# Editing an antibody Fv against a HicB-like antitoxin

The target was the HicB-like antitoxin of toxin-antitoxin system domain-containing protein from Pseudonocardia dioxanivorans.

Target sequence, possibly one domain of the protein: MSTPVGTSLAELLAVPYVMDVQAVRRDDGEWVCRVSYDELPGCVAEGRTPYEALTRLERRRVEILTELHRAGAVPSAPRAPLRI

Starting heavy chain (HC) and light chain (LC), each numbered sequentially: VH: EVQLQQSGPELVQPGASVKISCKTSGYNIDDYKMHWVKQSHGKSLEWIGGILPAYDIASYKQSFKDKATLTVDKSSSTAYMELNSLTSEDSAVYYCATSEFEYWGQGTLVTVSA VL: DILLTQSPAILSVSPGERVSFSCRASQSVENNLHWFQQRINGSPRLLIEYVTELQSGIPSRFSGSGSGTDFTLTINSVESEDIADYYCQQSGHSPPTFGSGTKLEIK

All structures and changes in binding described here came from computation, not from measurement.

## CDR-H2 and the light-chain loops

Step 1 combined HC Y55I with LC Y50E, and predicted binding was weaker than for the starting design, which remained the reference. In CDR-H2, HC Y55 had hydrogen-bonded to the backbone of target P41 and rested against target P41, I64 and L68, bridging a loop and a helix. Isoleucine, shorter and without a hydroxyl, lost the hydrogen bond and the contact with I64. In CDR-L2, LC E50 replaced the tyrosine's hydrogen bond to target R59 with a salt bridge and touched target T55. The new charge pairing apparently did not offset the loss of the tyrosines.

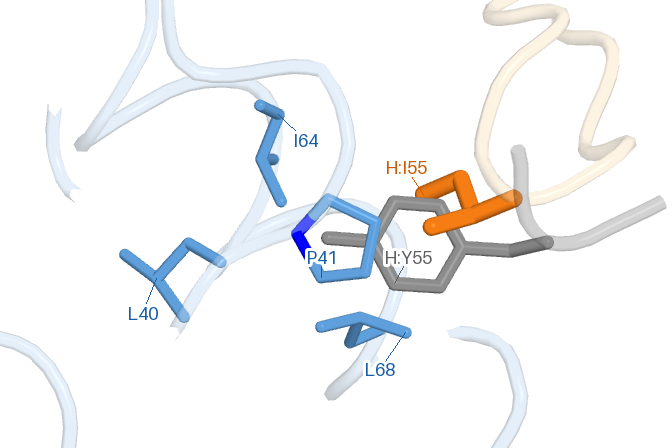
HC Y55I beside target L40, P41, I64 and L68, with the old side chain gray, the new one orange and target residues blue. Throughout, dashed lines are the polar contacts of just the one model drawn; the discussion ignores those that don't recur across predictions.

Step 2 introduced LC E53F and LC P96Y, and predicted binding improved. LC E53 had sat near the like charge of target E52, whereas phenylalanine lay against target Y51, E52 and T55. In CDR-L3, LC Y96 hydrogen-bonded to target E63, where proline had made no steady contact. Relief of repulsion, aromatic packing and the new bond could each have helped. Both edits were carried forward in the new reference.

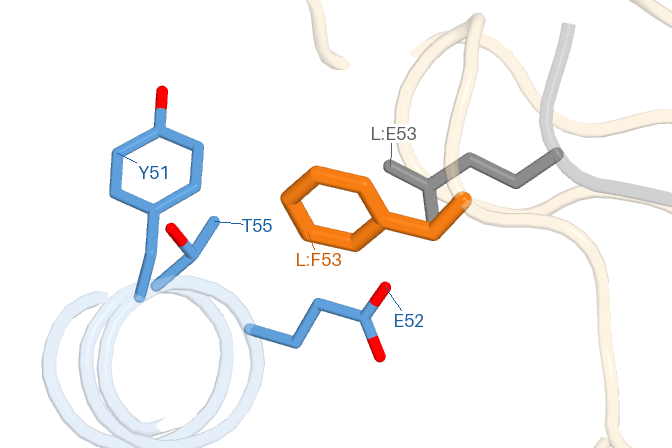
LC E53F beside target Y51, E52 and T55.

In step 3, HC Y55M and LC Y50E greatly reduced predicted binding. Methionine still reached target P41, I64 and L68 but could not donate the hydrogen bond to the backbone. LC E50 formed a salt bridge with target R59, giving up the ring's contacts with target T55, R56 and R59. HC E100 and LC E49 also paired with that arginine, which suggested that extra salt bridges there were a poor substitute for the tyrosines.

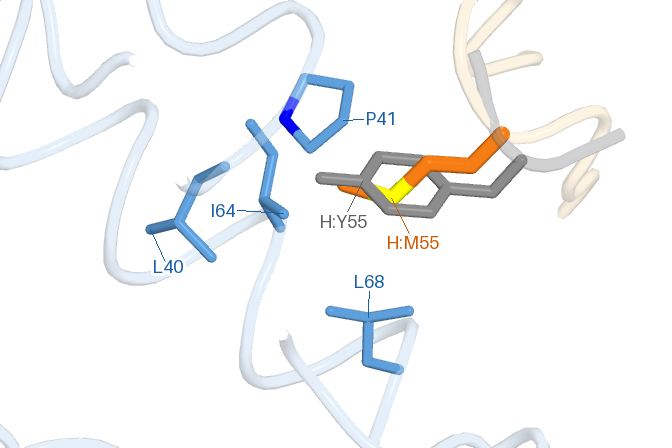
HC Y55M with target L40, P41, I64 and L68.

Step 4 paired HC Y55I with LC S91T, and the predicted effect was negative. Isoleucine again lacked the bond to target P41 and the contact with target I64. LC S91 had only grazed target R59, and threonine made no steady contact. HC Y32 also lost its packing against target R60. The resemblance to step 1 pointed toward HC Y55I as a cause, without isolating it.

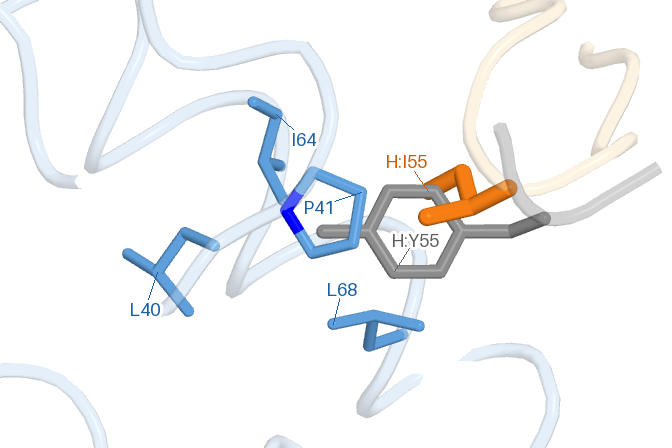
HC Y55I near target L40, P41, I64 and L68.

With HC L52I and HC Y55R in step 5, predicted binding was much weaker. In the reference, HC L52 had leaned on target I64 and E67, beside the patch covered by HC Y55. The variant could not be placed reliably on the target, so its contacts were unknown. A charge on that nonpolar patch, or the altered branching at HC position 52, may have disturbed the fit.

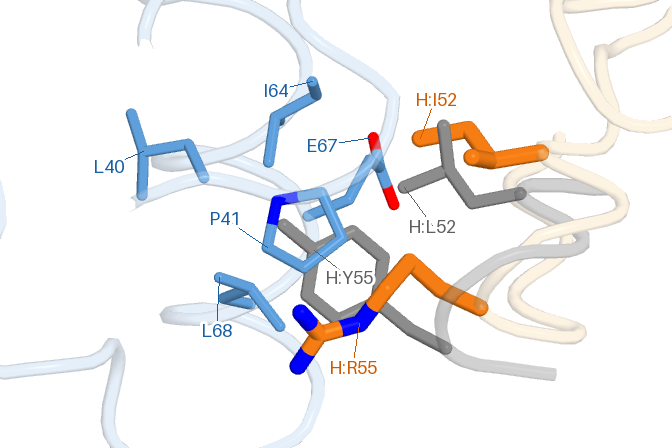
HC Y55R and HC L52I with target L40, P41, I64, E67 and L68.

## Around target R59 and R60

Step 6 tried LC N32Y with LC F53E, which reduced predicted binding. In CDR-L1, LC N32 had hydrogen-bonded to target R59, while tyrosine found no lasting partner. The restored LC E53 formed a salt bridge with target R59 but no longer covered target Y51, E52 and T55. Packing by HC K33, HC L52 and LC E49 also thinned. Either edit could have been responsible.

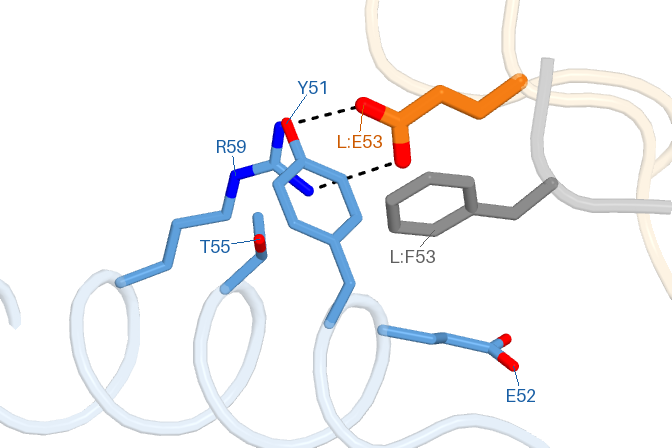
LC F53E beside target Y51, E52, T55 and R59.

For HC A58I and HC S99T, in step 7, the predicted effect was negative. Threonine in CDR-H3 settled against target R60, which serine had merely brushed. However, the backbone hydrogen bond from HC position 58 to target R70 disappeared, as did the packing of HC K33 against target E63. Since isoleucine has the same backbone groups as alanine, its bulk may have shifted the loop.

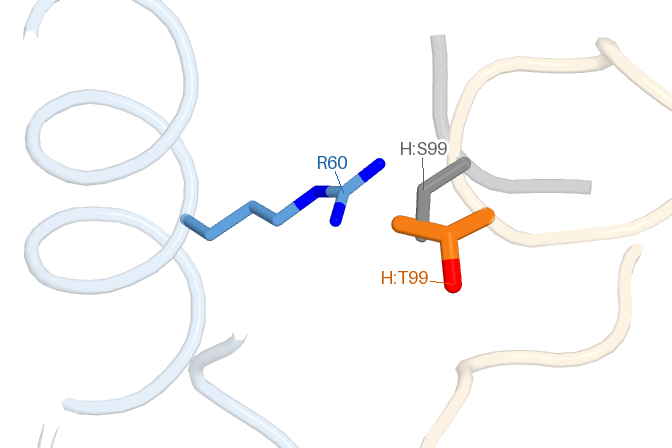
HC S99T next to target R60.

Step 8 made the single edit HC E102G, and predicted binding was stronger, so this design became the reference. Neither residue at this CDR-H3 position touched the target steadily, and the contacts did not explain the gain. Removing a charge or freeing the loop's backbone may have acted indirectly.

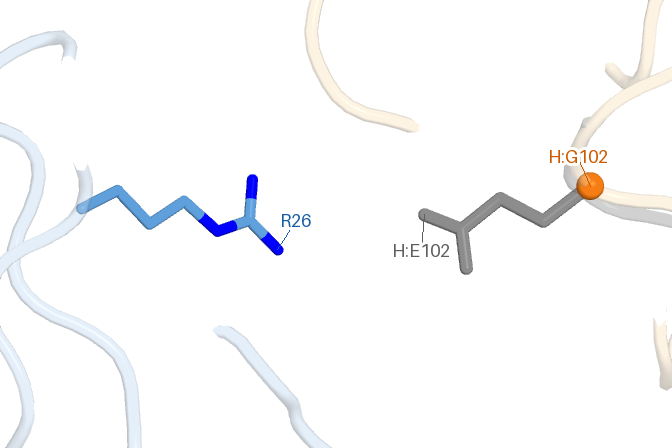
HC E102G with target R26.

In step 9, LC N32K alone weakened predicted binding. Asparagine had both hydrogen-bonded to target R59 and nestled against it. Lysine held no steady contact, and a new contact between HC I57 and target L68 did not compensate. Together with the tyrosine in step 6, this suggested that a compact, neutral hydrogen-bond acceptor suited the space beside the arginine.

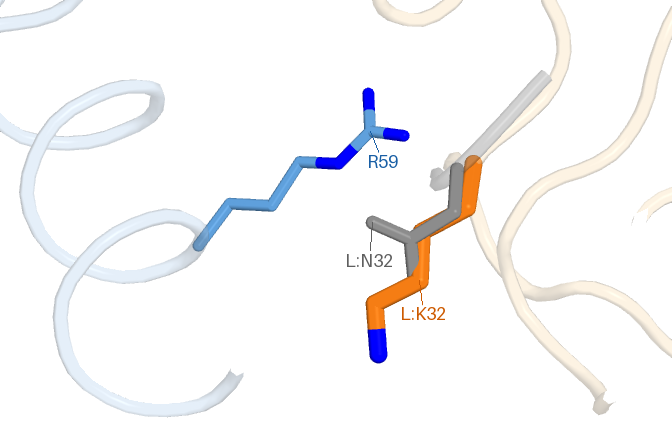
LC N32K next to target R59.

## The heavy-chain loops and their light-chain neighbours

Step 10 brought together HC Y55I and LC F53K, and predicted binding was sharply reduced. Of the tyrosine's partners, isoleucine kept only target L68. Lysine touched target E52 without forming a salt bridge and left target Y51 and T55. LC Y50 gained a hydrogen bond to target R59 as LC N32 lost its own, and HC S59 lost one to target E67. Removing rings from both chains probably cost too much close packing.

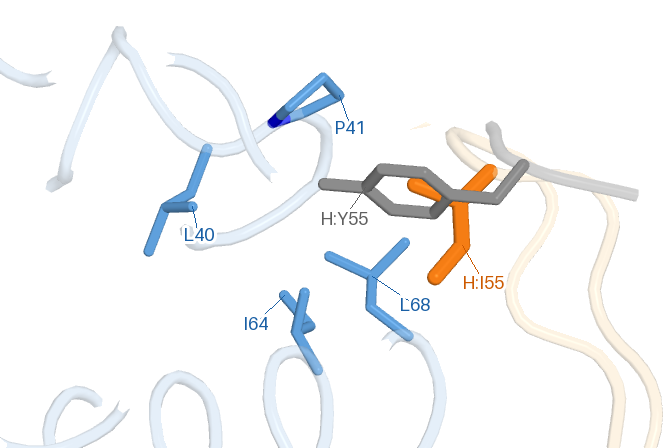
HC Y55I with target L40, P41, I64 and L68.

HC Y55R and HC E100R, in step 11, had a strongly negative predicted effect. HC E100 had lain against target R56 in a salt bridge, so reversing its charge plausibly brought repulsion, while the other edit removed the ring beside target P41. This remained an inference, because no dependable arrangement of the complex emerged.

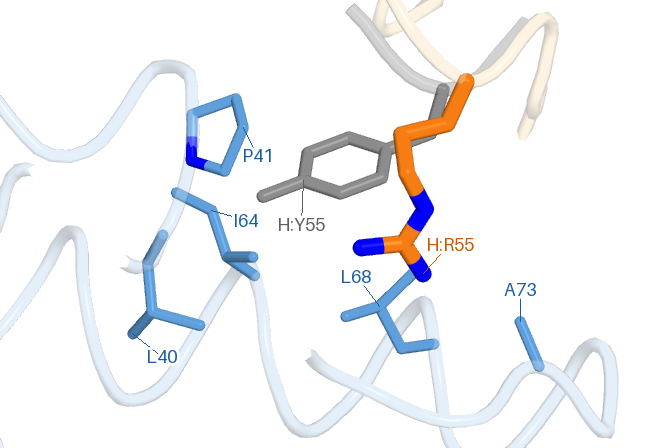
HC Y55R, overlaid on the reference pose, with target L40, P41, I64, L68 and A73.

Step 12 tested HC D31R with HC L52G, and predicted binding was far weaker. In CDR-H1, HC D31 had lightly touched target G42 and V44, while HC L52 had covered target I64 and E67. The variant's position on the target was uncertain. Glycine may have left a gap, and arginine may have been too large or unsuitably charged for its site.

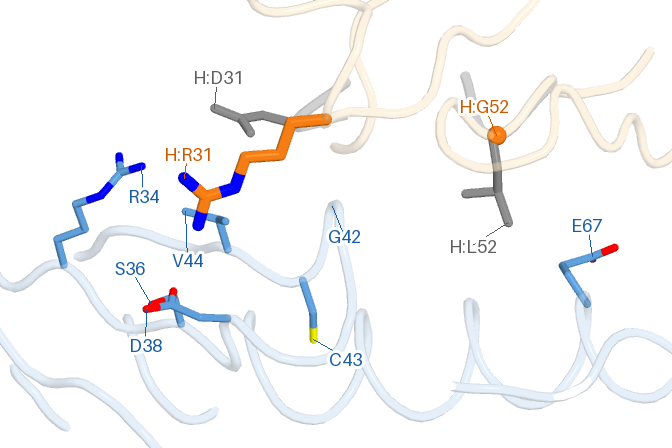
HC L52G and HC D31R, overlaid on the reference pose, with target R34, S36, D38, G42, C43, V44 and E67.

In step 13, HC Y32H and HC S99I improved predicted binding, and both entered the reference. Histidine skimmed target V44 and R60 much as tyrosine had, and isoleucine lost serine's faint contact with target R60. The added contact was next door, where HC E100 now pressed against that arginine. The pair may have helped position CDR-H3, though neither edit could be credited alone.

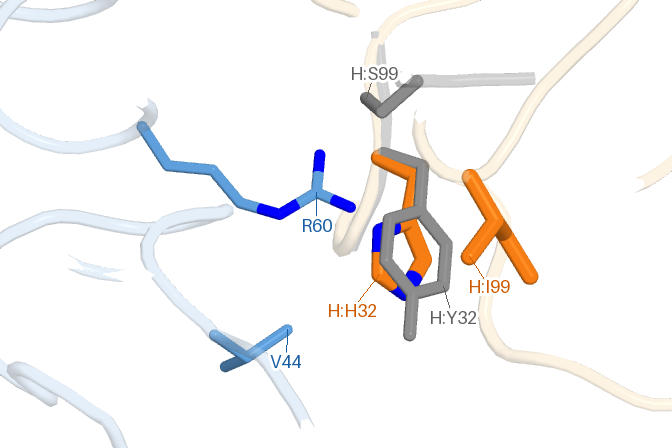
HC Y32H and HC S99I with target V44 and R60.

## Along the target helix from R56 to A71

Step 14, LC S91R, left predicted binding essentially unchanged, and the reference was kept. Target R59 lost its hydrogen bonds to the LC S91 backbone and to LC N32, and the new arginine made no steady contact. In exchange, target R59 gained a salt bridge with LC E30 and a hydrogen bond with LC N31, which may have balanced the losses.

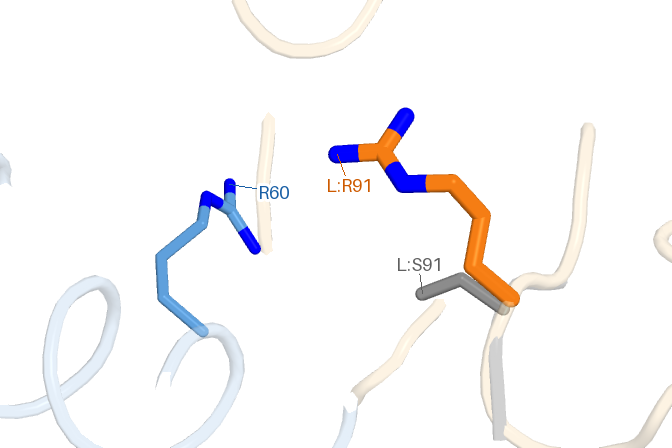
LC S91R with target R60.

After HC I57M and HC E100D in step 15, predicted binding was about the same, and neither edit was retained. Methionine stayed on target L68 and traded target A71 for E67. The shorter aspartate kept the salt bridge to target R60 but not the one to target R56. HC H32 gained packing against target R60, while HC A58 lost its bond to target R70. These shifts appeared to roughly cancel.

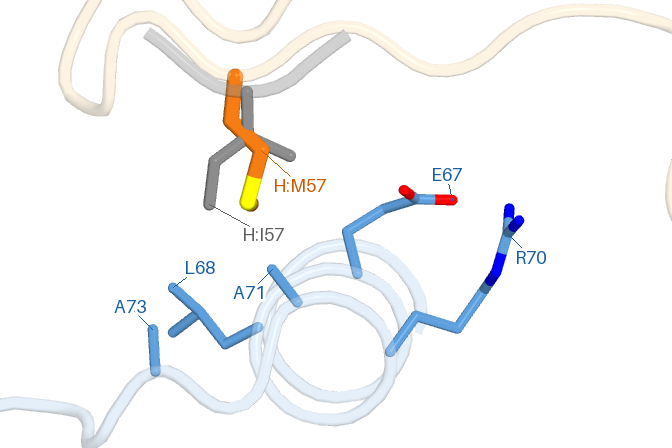
HC I57M among target E67, L68, R70, A71 and A73.

## The whole interface

The best design was the reference from step 13, carrying HC Y32H, S99I and E102G with LC E53F and P96Y. Its predicted binding was much stronger than that of the start, and its interface was modelled with confidence.

Final sequences: VH: EVQLQQSGPELVQPGASVKISCKTSGYNIDDHKMHWVKQSHGKSLEWIGGILPAYDIASYKQSFKDKATLTVDKSSSTAYMELNSLTSEDSAVYYCATIEFGYWGQGTLVTVSA VL: DILLTQSPAILSVSPGERVSFSCRASQSVENNLHWFQQRINGSPRLLIEYVTFLQSGIPSRFSGSGSGTDFTLTINSVESEDIADYYCQQSGHSPYTFGSGTKLEIK

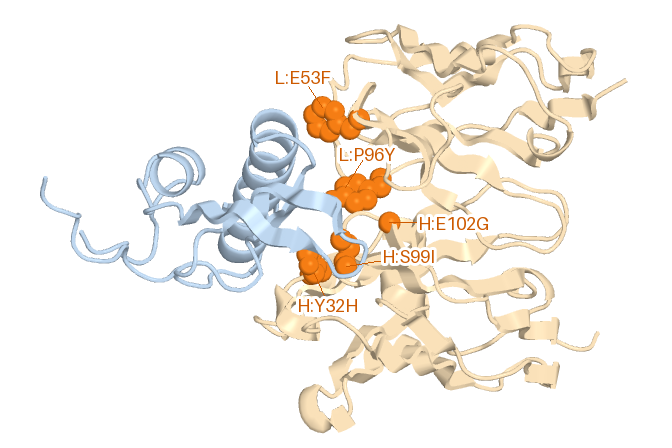
The final complex, with the target pale blue, the binder pale orange and side chains that differ from the start as orange spheres.

Over target P41, I64 and L68, the predictions favored tyrosine at HC 55, which offered both a ring and a hydrogen-bond donor, flanked by nonpolar HC L52, A54 and I57. Every variant that replaced this tyrosine had weaker predicted binding, although each carried a second edit. Along target Y51 to R59, the favored side chains were also aromatic, LC Y50 and F53.

The target's charged helix residues were best served in the models by complementary partners: an acid at HC 100 for target R60, LC E49 for target R56, HC K33 and the LC Y96 hydroxyl for target E63, and a small neutral amide at LC 32 for target R59. With little or no direct contact, the predictions also favored glycine at HC 102 and the pairing of HC H32 with I99.

The predictions argued against lysine at LC 32 and, on the evidence of paired edits, against losing the leucine at HC 52, reversing the charge at HC 100, or exchanging the interface rings for charged side chains, even where a new salt bridge formed.